# Redesigning a minibinder against a DUF4440 domain-containing protein

A tyrosine on one of the target's strands met the tip of the binder, offering both an aromatic surface and a hydrogen-bonding partner. The target was a DUF4440 domain-containing protein from Bacteroidota, and the binder was a helical minibinder of 70 residues. Every structure and outcome here was computed rather than measured.

Target sequence: MKKLIVVFLTSLFFFSSCKTGKETRMNQWKEEIRETEQTFAEMARKEGIPKAFLTYADDNAVILRNKQLIKWKQAIQDFYSRQITPKEQVSLTWKPDFVDVSSSGDLGYTYGSYQYTVTDSLGNTKTSEGIFHTVWKRQSDGSWRFVWD

Starting binder: MNALEDENRLRIEVLADRVLQKAEARLAAGEDIEQAERMAREAREAKRRYQEGELDGIDALRELYRSLDQ

This is the structural model for those sequences.
């Protein structure tokens, strides 16, 4: 009777401890992804959209532009190399409303709202708003890069 | 869809409006009327061709910048 109770309690403790550890790791990965989104957005603001997207793109990343998929990092680099540097002031701002991550921490995703603003030399401004969705992949060094944006 | 699918679209809208504004100012002043009318047509056509998938966004921006410099 006492030995069976001890074995049963040990099994419950092991199961509970495993579940608590998993929740802690997943919360840490969610915070890492949220922080990565913040640094990605800050780089886009300070250093421009092409630099930010090329910095945070995985080698196997895909982006959607003009209803077309641009597949892989070299094609993304080629796409941005053809961009015309704006003479206008441009601003792209966003933050995630939602973050989730796989139980293994290999993939996570975000979604939220963005604003894209263009201001000409006379101060005339137009704004476009929408929803972003980004899939993040954990790298071997513990950083995160997007595989879908 | 996200902001980056539309990044050239909003720039094209702002630039086309700016070219049209410049052309309208010349027409109101009676200056370079044929050129101003051509600028206005070019801006409207660049925007339409882009919207209809006949012109990519980079080429549309390039055309609009050239028109703005006239």
């Amino acid at each position: 009777m006492k030995k069976l109770i001890v074995v049963f309690l040990t099994s419950l403790f092991f199961f509970s401890s495993c579940k608590t550890g998993k929740e802690t790791r997943m919360n840490q990965w969610k915070e890492e992804i949220r922080e990565t989104e913040q640094t990605f957005a800050e780089m886009a603001r300070k250093e421009g959209i092409p630099k930010a997207f090329l910095t945070y793109a995985d080698d196997n990343a895909v982006i959607l532009r003009n209803k077309q998929l641009i597949k892989w990092k070299q094609a993304i680099q080629d796409f941005y190399s053809r961009q015309i540097t704006p003479k206008e002031q441009v601003s792209l701002t966003w933050k995630p409303d939602f973050v989730d991550v796989s139980s293994s921490g290999d993939l996570g995703y975000t979604y939220g709202s963005y604003q894209y603003t263009v201001t000409d030399s006379l101060g005339n401004t137009k704004t476009s708003e929408g929803i972003f969705h980004t899939v993040w992949k954990r790298q071997s060094d513990g950083s995160w890069r997007f595989v879908w944006d | 869809m996200n902001a980056l699918e539309d990044e050239n679209r909003l720039r094209i809208e702002v630039l086309a409006d700016r070219v049209l504004q410049k052309a309208e100012a010349r027409l109101a002043a009676g200056e370079d009327i044929e050129q101003a009318e051509r600028m206005a047509r070019e801006a409207r056509e660049a925007k339409r061709r882009y919207q209809e998938g006949e012109l990519d966004g980079i080429d549309a921006l390039r055309e609009l910048y050239r028109s703005l410099d006239q």

Each step made substitutions in the parent, meaning the best binder so far.

1. The D17->K, I58->Q mutant looked like an improvement in the prediction. On binder helix 1, residue 17 traded a salt bridge with target K126 for packing against N124. On helix 3, isoleucine had rested against target R82 and I84, whereas glutamine hydrogen-bonded to Q83 and the I84 backbone. A polar side chain may have suited that loop, though either substitution could have been responsible. Both were carried forward.

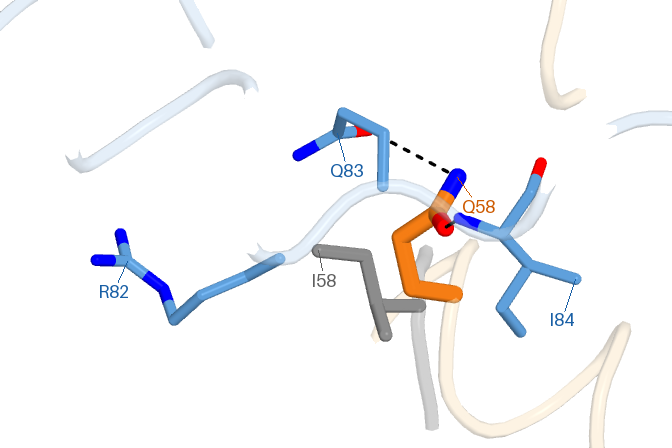
I58->Q beside target R82, Q83 and I84, with the old side chain gray, the new one orange and target residues blue. In every panel, a dashed line is a polar contact in that particular model; some don't hold up in repeat predictions, and the text doesn't count them.

2. After A3->L and L68->D, the binder was predicted to bind tighter. Alanine had touched target L92 and Y114, and leucine also reached Y116. Binder residue 68 had no lasting target contact in either form, so fuller coverage of this hydrophobic patch was the likelier explanation, although neither change was tested alone. Both entered the parent.

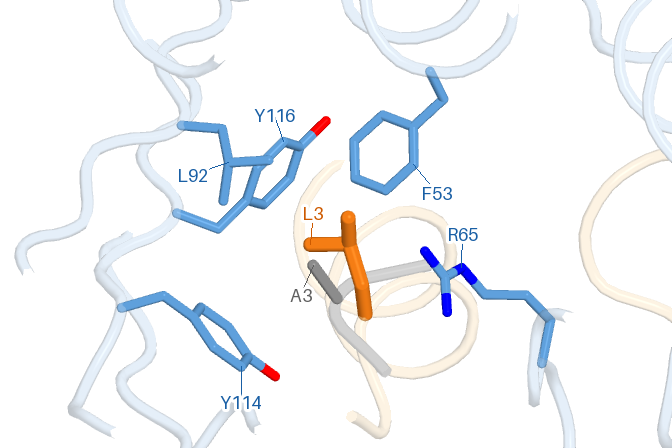
A3->L among target F53, R65, L92, Y114 and Y116.

3. The E5->Q, E7->R variant was expected to bind far more weakly than the parent. Binder residue 5 still only grazed the target, while R7 kept the contact with target Y116 and added I49. These contacts did not explain the drop, though extra positive charge near target R65 may have been unfavorable. The parent was retained.

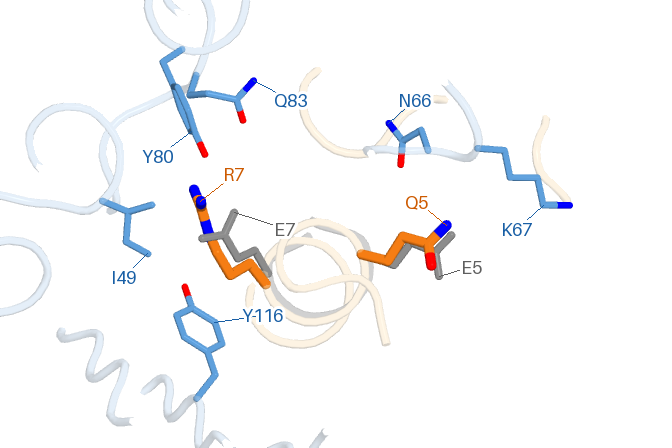
E7->R and E5->Q with target I49, N66, K67 and Y116.

4. The L10->A mutant came out of the modelling as an improvement. Leucine had spread across target Y116, K126, T127 and S128, while alanine touched only Y116 and K126. Binder R9 lost its hydrogen bond to target S128, but the binder backbone gained bonds to Y114 and S128, and binder R11 reached target Y116. The smaller side chain probably let the helix settle closer to the strands. A10 was kept.

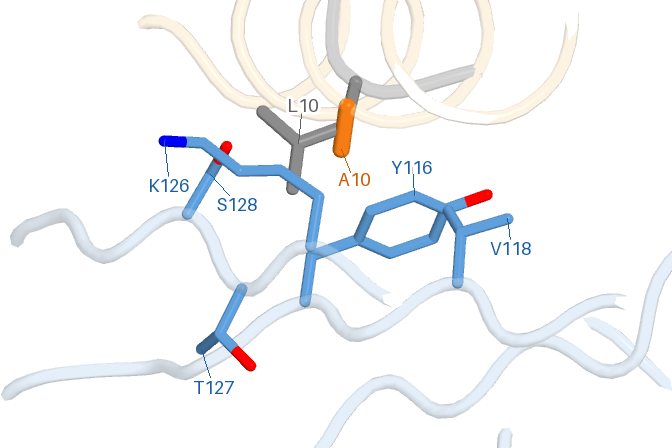
L10->A against target Y116, V118, K126, T127 and S128.

5. With M1->R, L4->G, D6->I and R18->H, predicted binding tightened. Binder R1 kept methionine's packing against target Y114, F132 and D149, adding F53, a salt bridge to D149 and a backbone hydrogen bond to R65, despite that residue's like charge. Glycine gave up leucine's packing against target R65 and F79. Binder I6 exchanged aspartate's hydrogen bonds for nonpolar contact with target Y114 and Y116. Histidine hydrogen-bonded to target D120, where arginine had bonded to S121, and stayed against L122. No single substitution could be credited, and all four were carried forward.

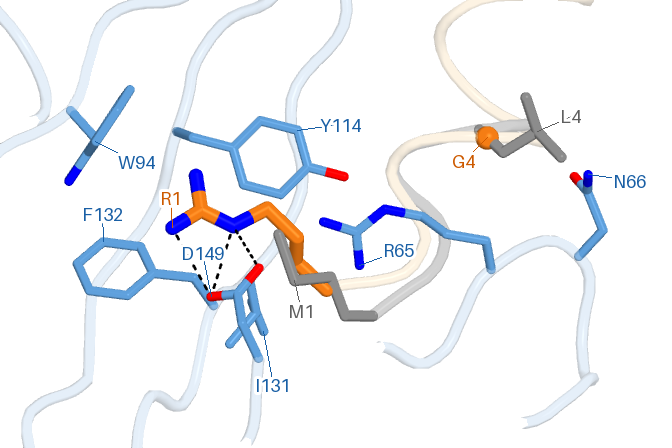
M1->R and L4->G near target R65, N66, Y114, F132 and D149.

6. One would have expected the N2->L, I6->L variant to bind more weakly than the parent. Binder residue 2, previously just brushing target Y114, now lay against L64, and binder L6 added target S128 to its tyrosine contacts. However, the backbone of binder L3 lost its hydrogen bond to target Y114, suggesting that the new packing displaced the helix tip. Neither substitution was kept.

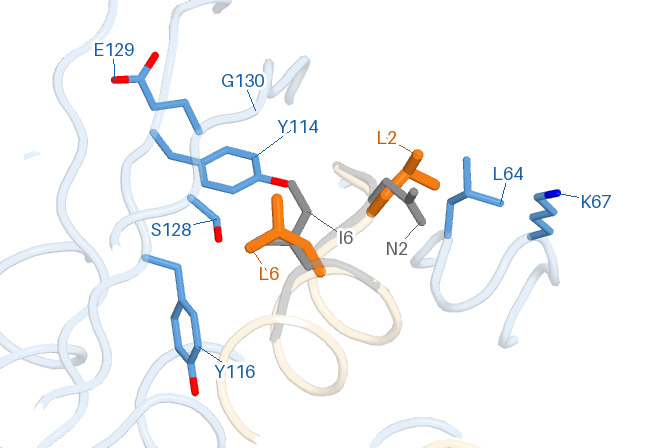
I6->L and N2->L with target L64, Y114, Y116 and S128.

7. The N8->Q, A10->L, K17->Q, D68->L mutant looked like a setback in the prediction. Binder residues 8 and 68 remained marginal, Q17 gained a hydrogen bond to target N124, and leucine at position 10 recovered its old strand contacts. Meanwhile, binder R1 lost packing against target F53 and D149 and its backbone bond to R65. Renewed bulk at position 10 was a plausible cause, given step 4. The parent stood.

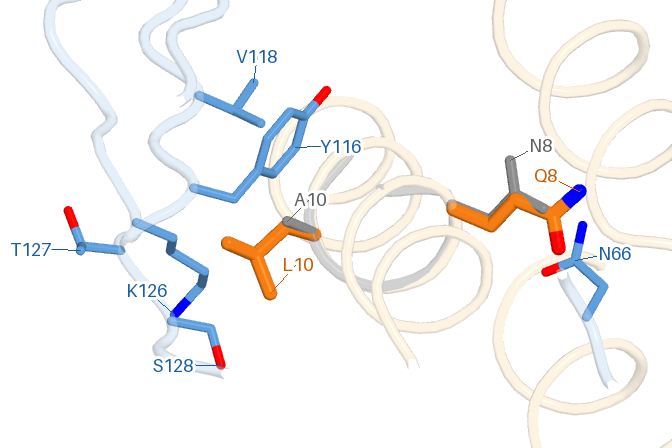
A10->L and N8->Q with target N66, Y116, K126 and S128.

8. After H18->R, the binder was predicted to bind about as before. Arginine replaced histidine's hydrogen bond to target D120 with a salt bridge and also bonded to S121, while binder Q21 lost contact with target L122. Either polar side chain apparently served here, and the parent kept H18.

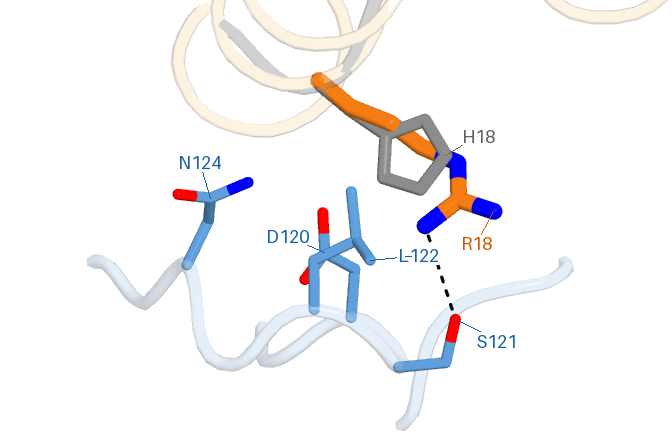
H18->R beside target D120, S121, L122 and N124.

9. The E5->Y, V14->D variant was expected to bind much more weakly than the parent. It could not be placed reliably on the target, so its contacts were unknown. Binder E5 had bonded to target N66 through its backbone, and valine had nestled among target V118, D120, N124, T125 and K126. Burying a carboxylate there, next to another aspartate, was probably costly, although the tyrosine may have contributed. Both were discarded.

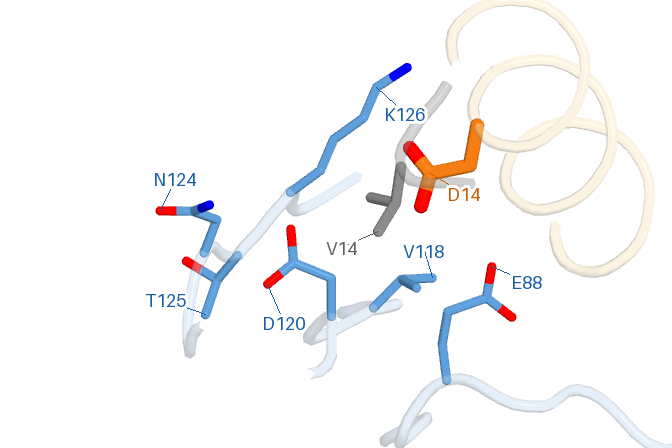
V14->D among target V118, D120, N124, T125 and K126.

10. The N2->V, K17->N mutant was modelled as a move backward. Valine, like the asparagine it replaced, only skimmed target Y114, and the shorter residue 17 nearly lost touch with target N124. Binder R1 found new partners, but L3 lost its backbone bond to target Y114 and binder I6 left target Y116, hinting at a shifted helix tip. The parent was unchanged.

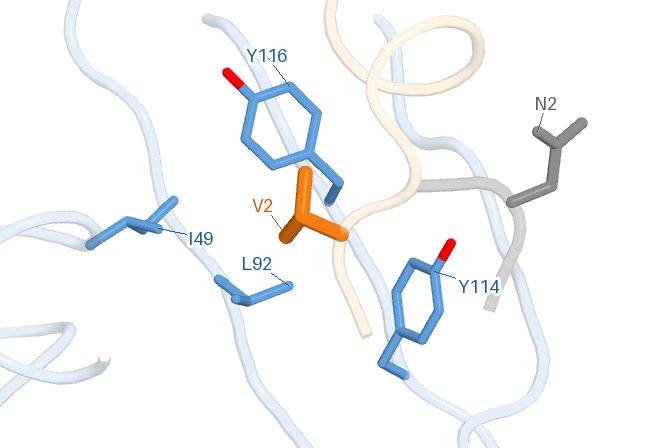
N2->V near target L92, Y114 and Y116, with the old binder laid onto the new pose.

11. After I6->S, computed binding was looser. Serine hydrogen-bonded to target Y114 and, through its backbone, to S128, but lacked isoleucine's contact with Y116. This single substitution suggested that nonpolar packing across the tyrosines was worth more than the added hydrogen bonds. I6 stayed in the parent.

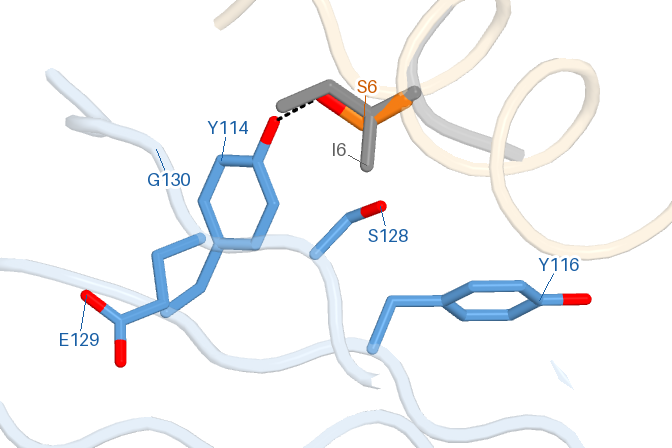
I6->S beside target Y114, Y116 and S128.

12. Compared with the parent, the E5->F, K17->Y variant was expected to bind more weakly. Phenylalanine added packing against target N66 and K67, and tyrosine touched N124 as lysine had. Binder R1 switched its backbone bond from target R65 to Y114, while binder L3 lost its own bond to that tyrosine. This rearrangement may have outweighed the added surface, and the parent was retained.

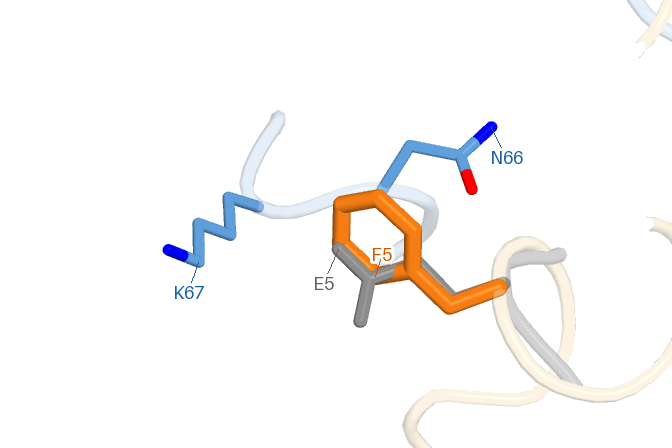
E5->F beside target N66 and K67.

13. The E5->W, A10->L, R11->K, R62->V mutant looked like a large setback in the prediction. Binder residues 5 and 62 kept their contacts, and L10 again spread over the target strands. Binder R11 had hydrogen-bonded to the backbone of target I84 and lain against P86, Y116 and V118, but lysine retained only P86. Binder V14 also lost some packing. Losing arginine's reach while adding bulk at position 10 plausibly unseated the helix, though neither effect was isolated. None was kept.

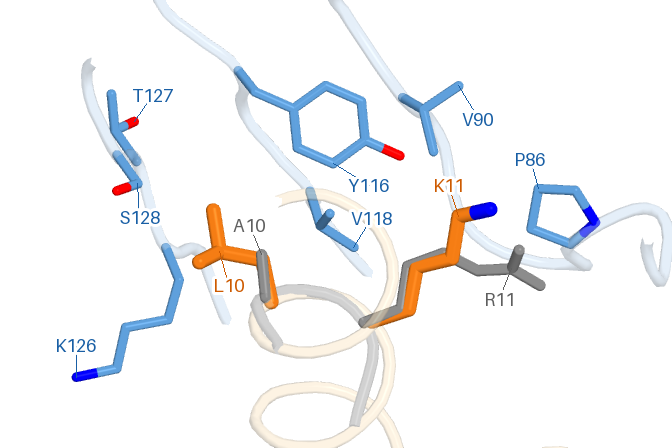
A10->L and R11->K with target P86, Y116, V118, K126 and S128.

14. After R1->K and E7->I, the binder was predicted to bind more loosely. Isoleucine touched target Y116 as glutamate had, but lysine lost arginine's aromatic packing and its salt bridge to target D149. Binder L3 and I6 also shed contacts. Positive charge alone seemed insufficient at position 1, with the caveat that two residues changed. The parent stood.

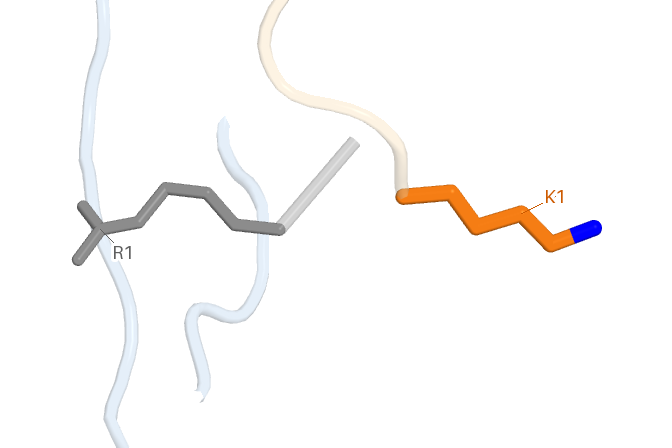
R1->K with the old binder laid onto the new pose and no target residue close enough to be drawn.

15. One would have expected the N8->D, Q58->V variant to bind less tightly than the parent. Binder residue 8 stayed at the fringe, while valine touched target I84 without glutamine's hydrogen bonds to Q83 and the I84 backbone. Their loss was a plausible cause, though the new negative charge could also have mattered. Both substitutions were dropped.

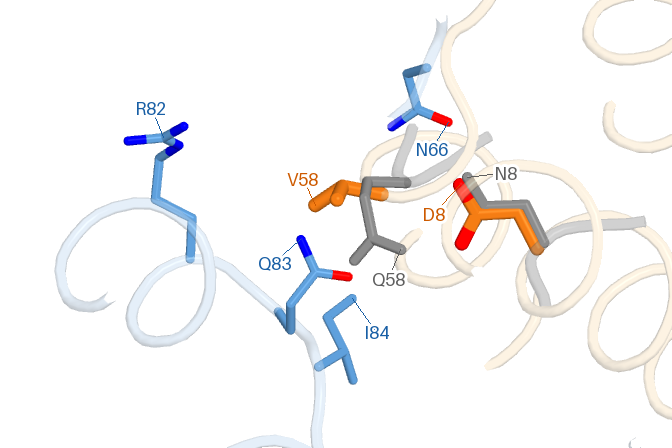
Q58->V and N8->D with target N66, R82, Q83 and I84.

16. The Q58->R, R62->T mutant looked like a wash in the modelling. Binder R58 replaced glutamine's hydrogen bonds with a bond to the backbone of target R82. It also leaned on target I84, from which the shortened binder residue 62 had largely withdrawn. The changes may have offset each other, and the parent remained.

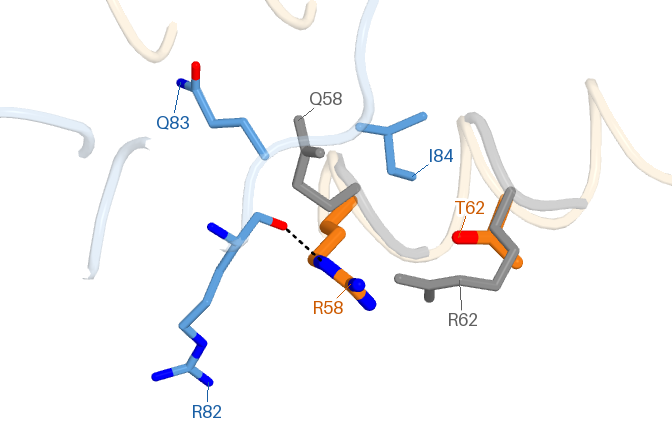
Q58->R and R62->T beside target R82, Q83 and I84.

The best design came from step 5 and carried M1->R, A3->L, L4->G, D6->I, L10->A, D17->K, R18->H, I58->Q and L68->D. It was predicted to bind far better than the start, with a confidently modelled interface.

Final binder: RNLGEIENRARIEVLAKHVLQKAEARLAAGEDIEQAERMAREAREAKRRYQEGELDGQDALRELYRSDDQ

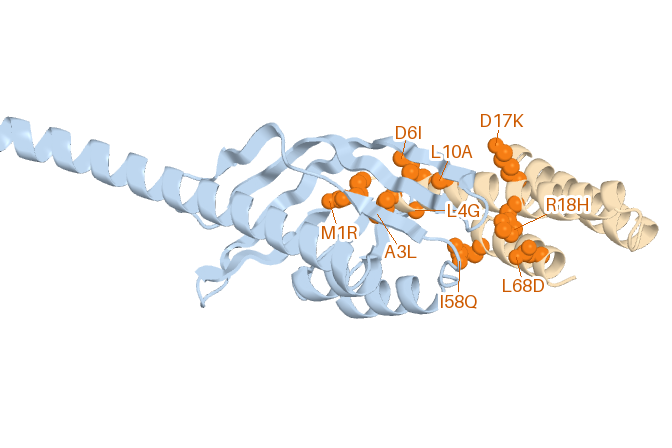
The final complex, with the target pale blue, the binder pale orange and side chains that differ from the start as orange spheres.

Against this target, the predictions favored a helix lying close to the strands, with binder L3 and I6 covering target Y114 and its hydrophobic neighbors, and a small alanine at position 10 over target Y116. Single substitutions supported the choices at positions 6 and 10, while most others rested on combined changes.

The favored binder also had arginine at position 1 for target D149 and the nearby aromatics, arginine at 11 for the target I84 backbone, and a compact, nonpolar valine at 14. Histidine or arginine at 18 suited target D120, a hydrogen-bonding side chain at 58 suited the region around target Q83, and binder Y65 held target K87 and E88.

The predictions disfavored serine at 6 and leucine at 10, along with combinations carrying lysine at 1 or 11, hydrophobic residues at 2, aromatics at 5, arginine at 7 or aspartate at 14. They also argued against adding contacts at the expense of the backbone hydrogen bonds at the binder's helix tip.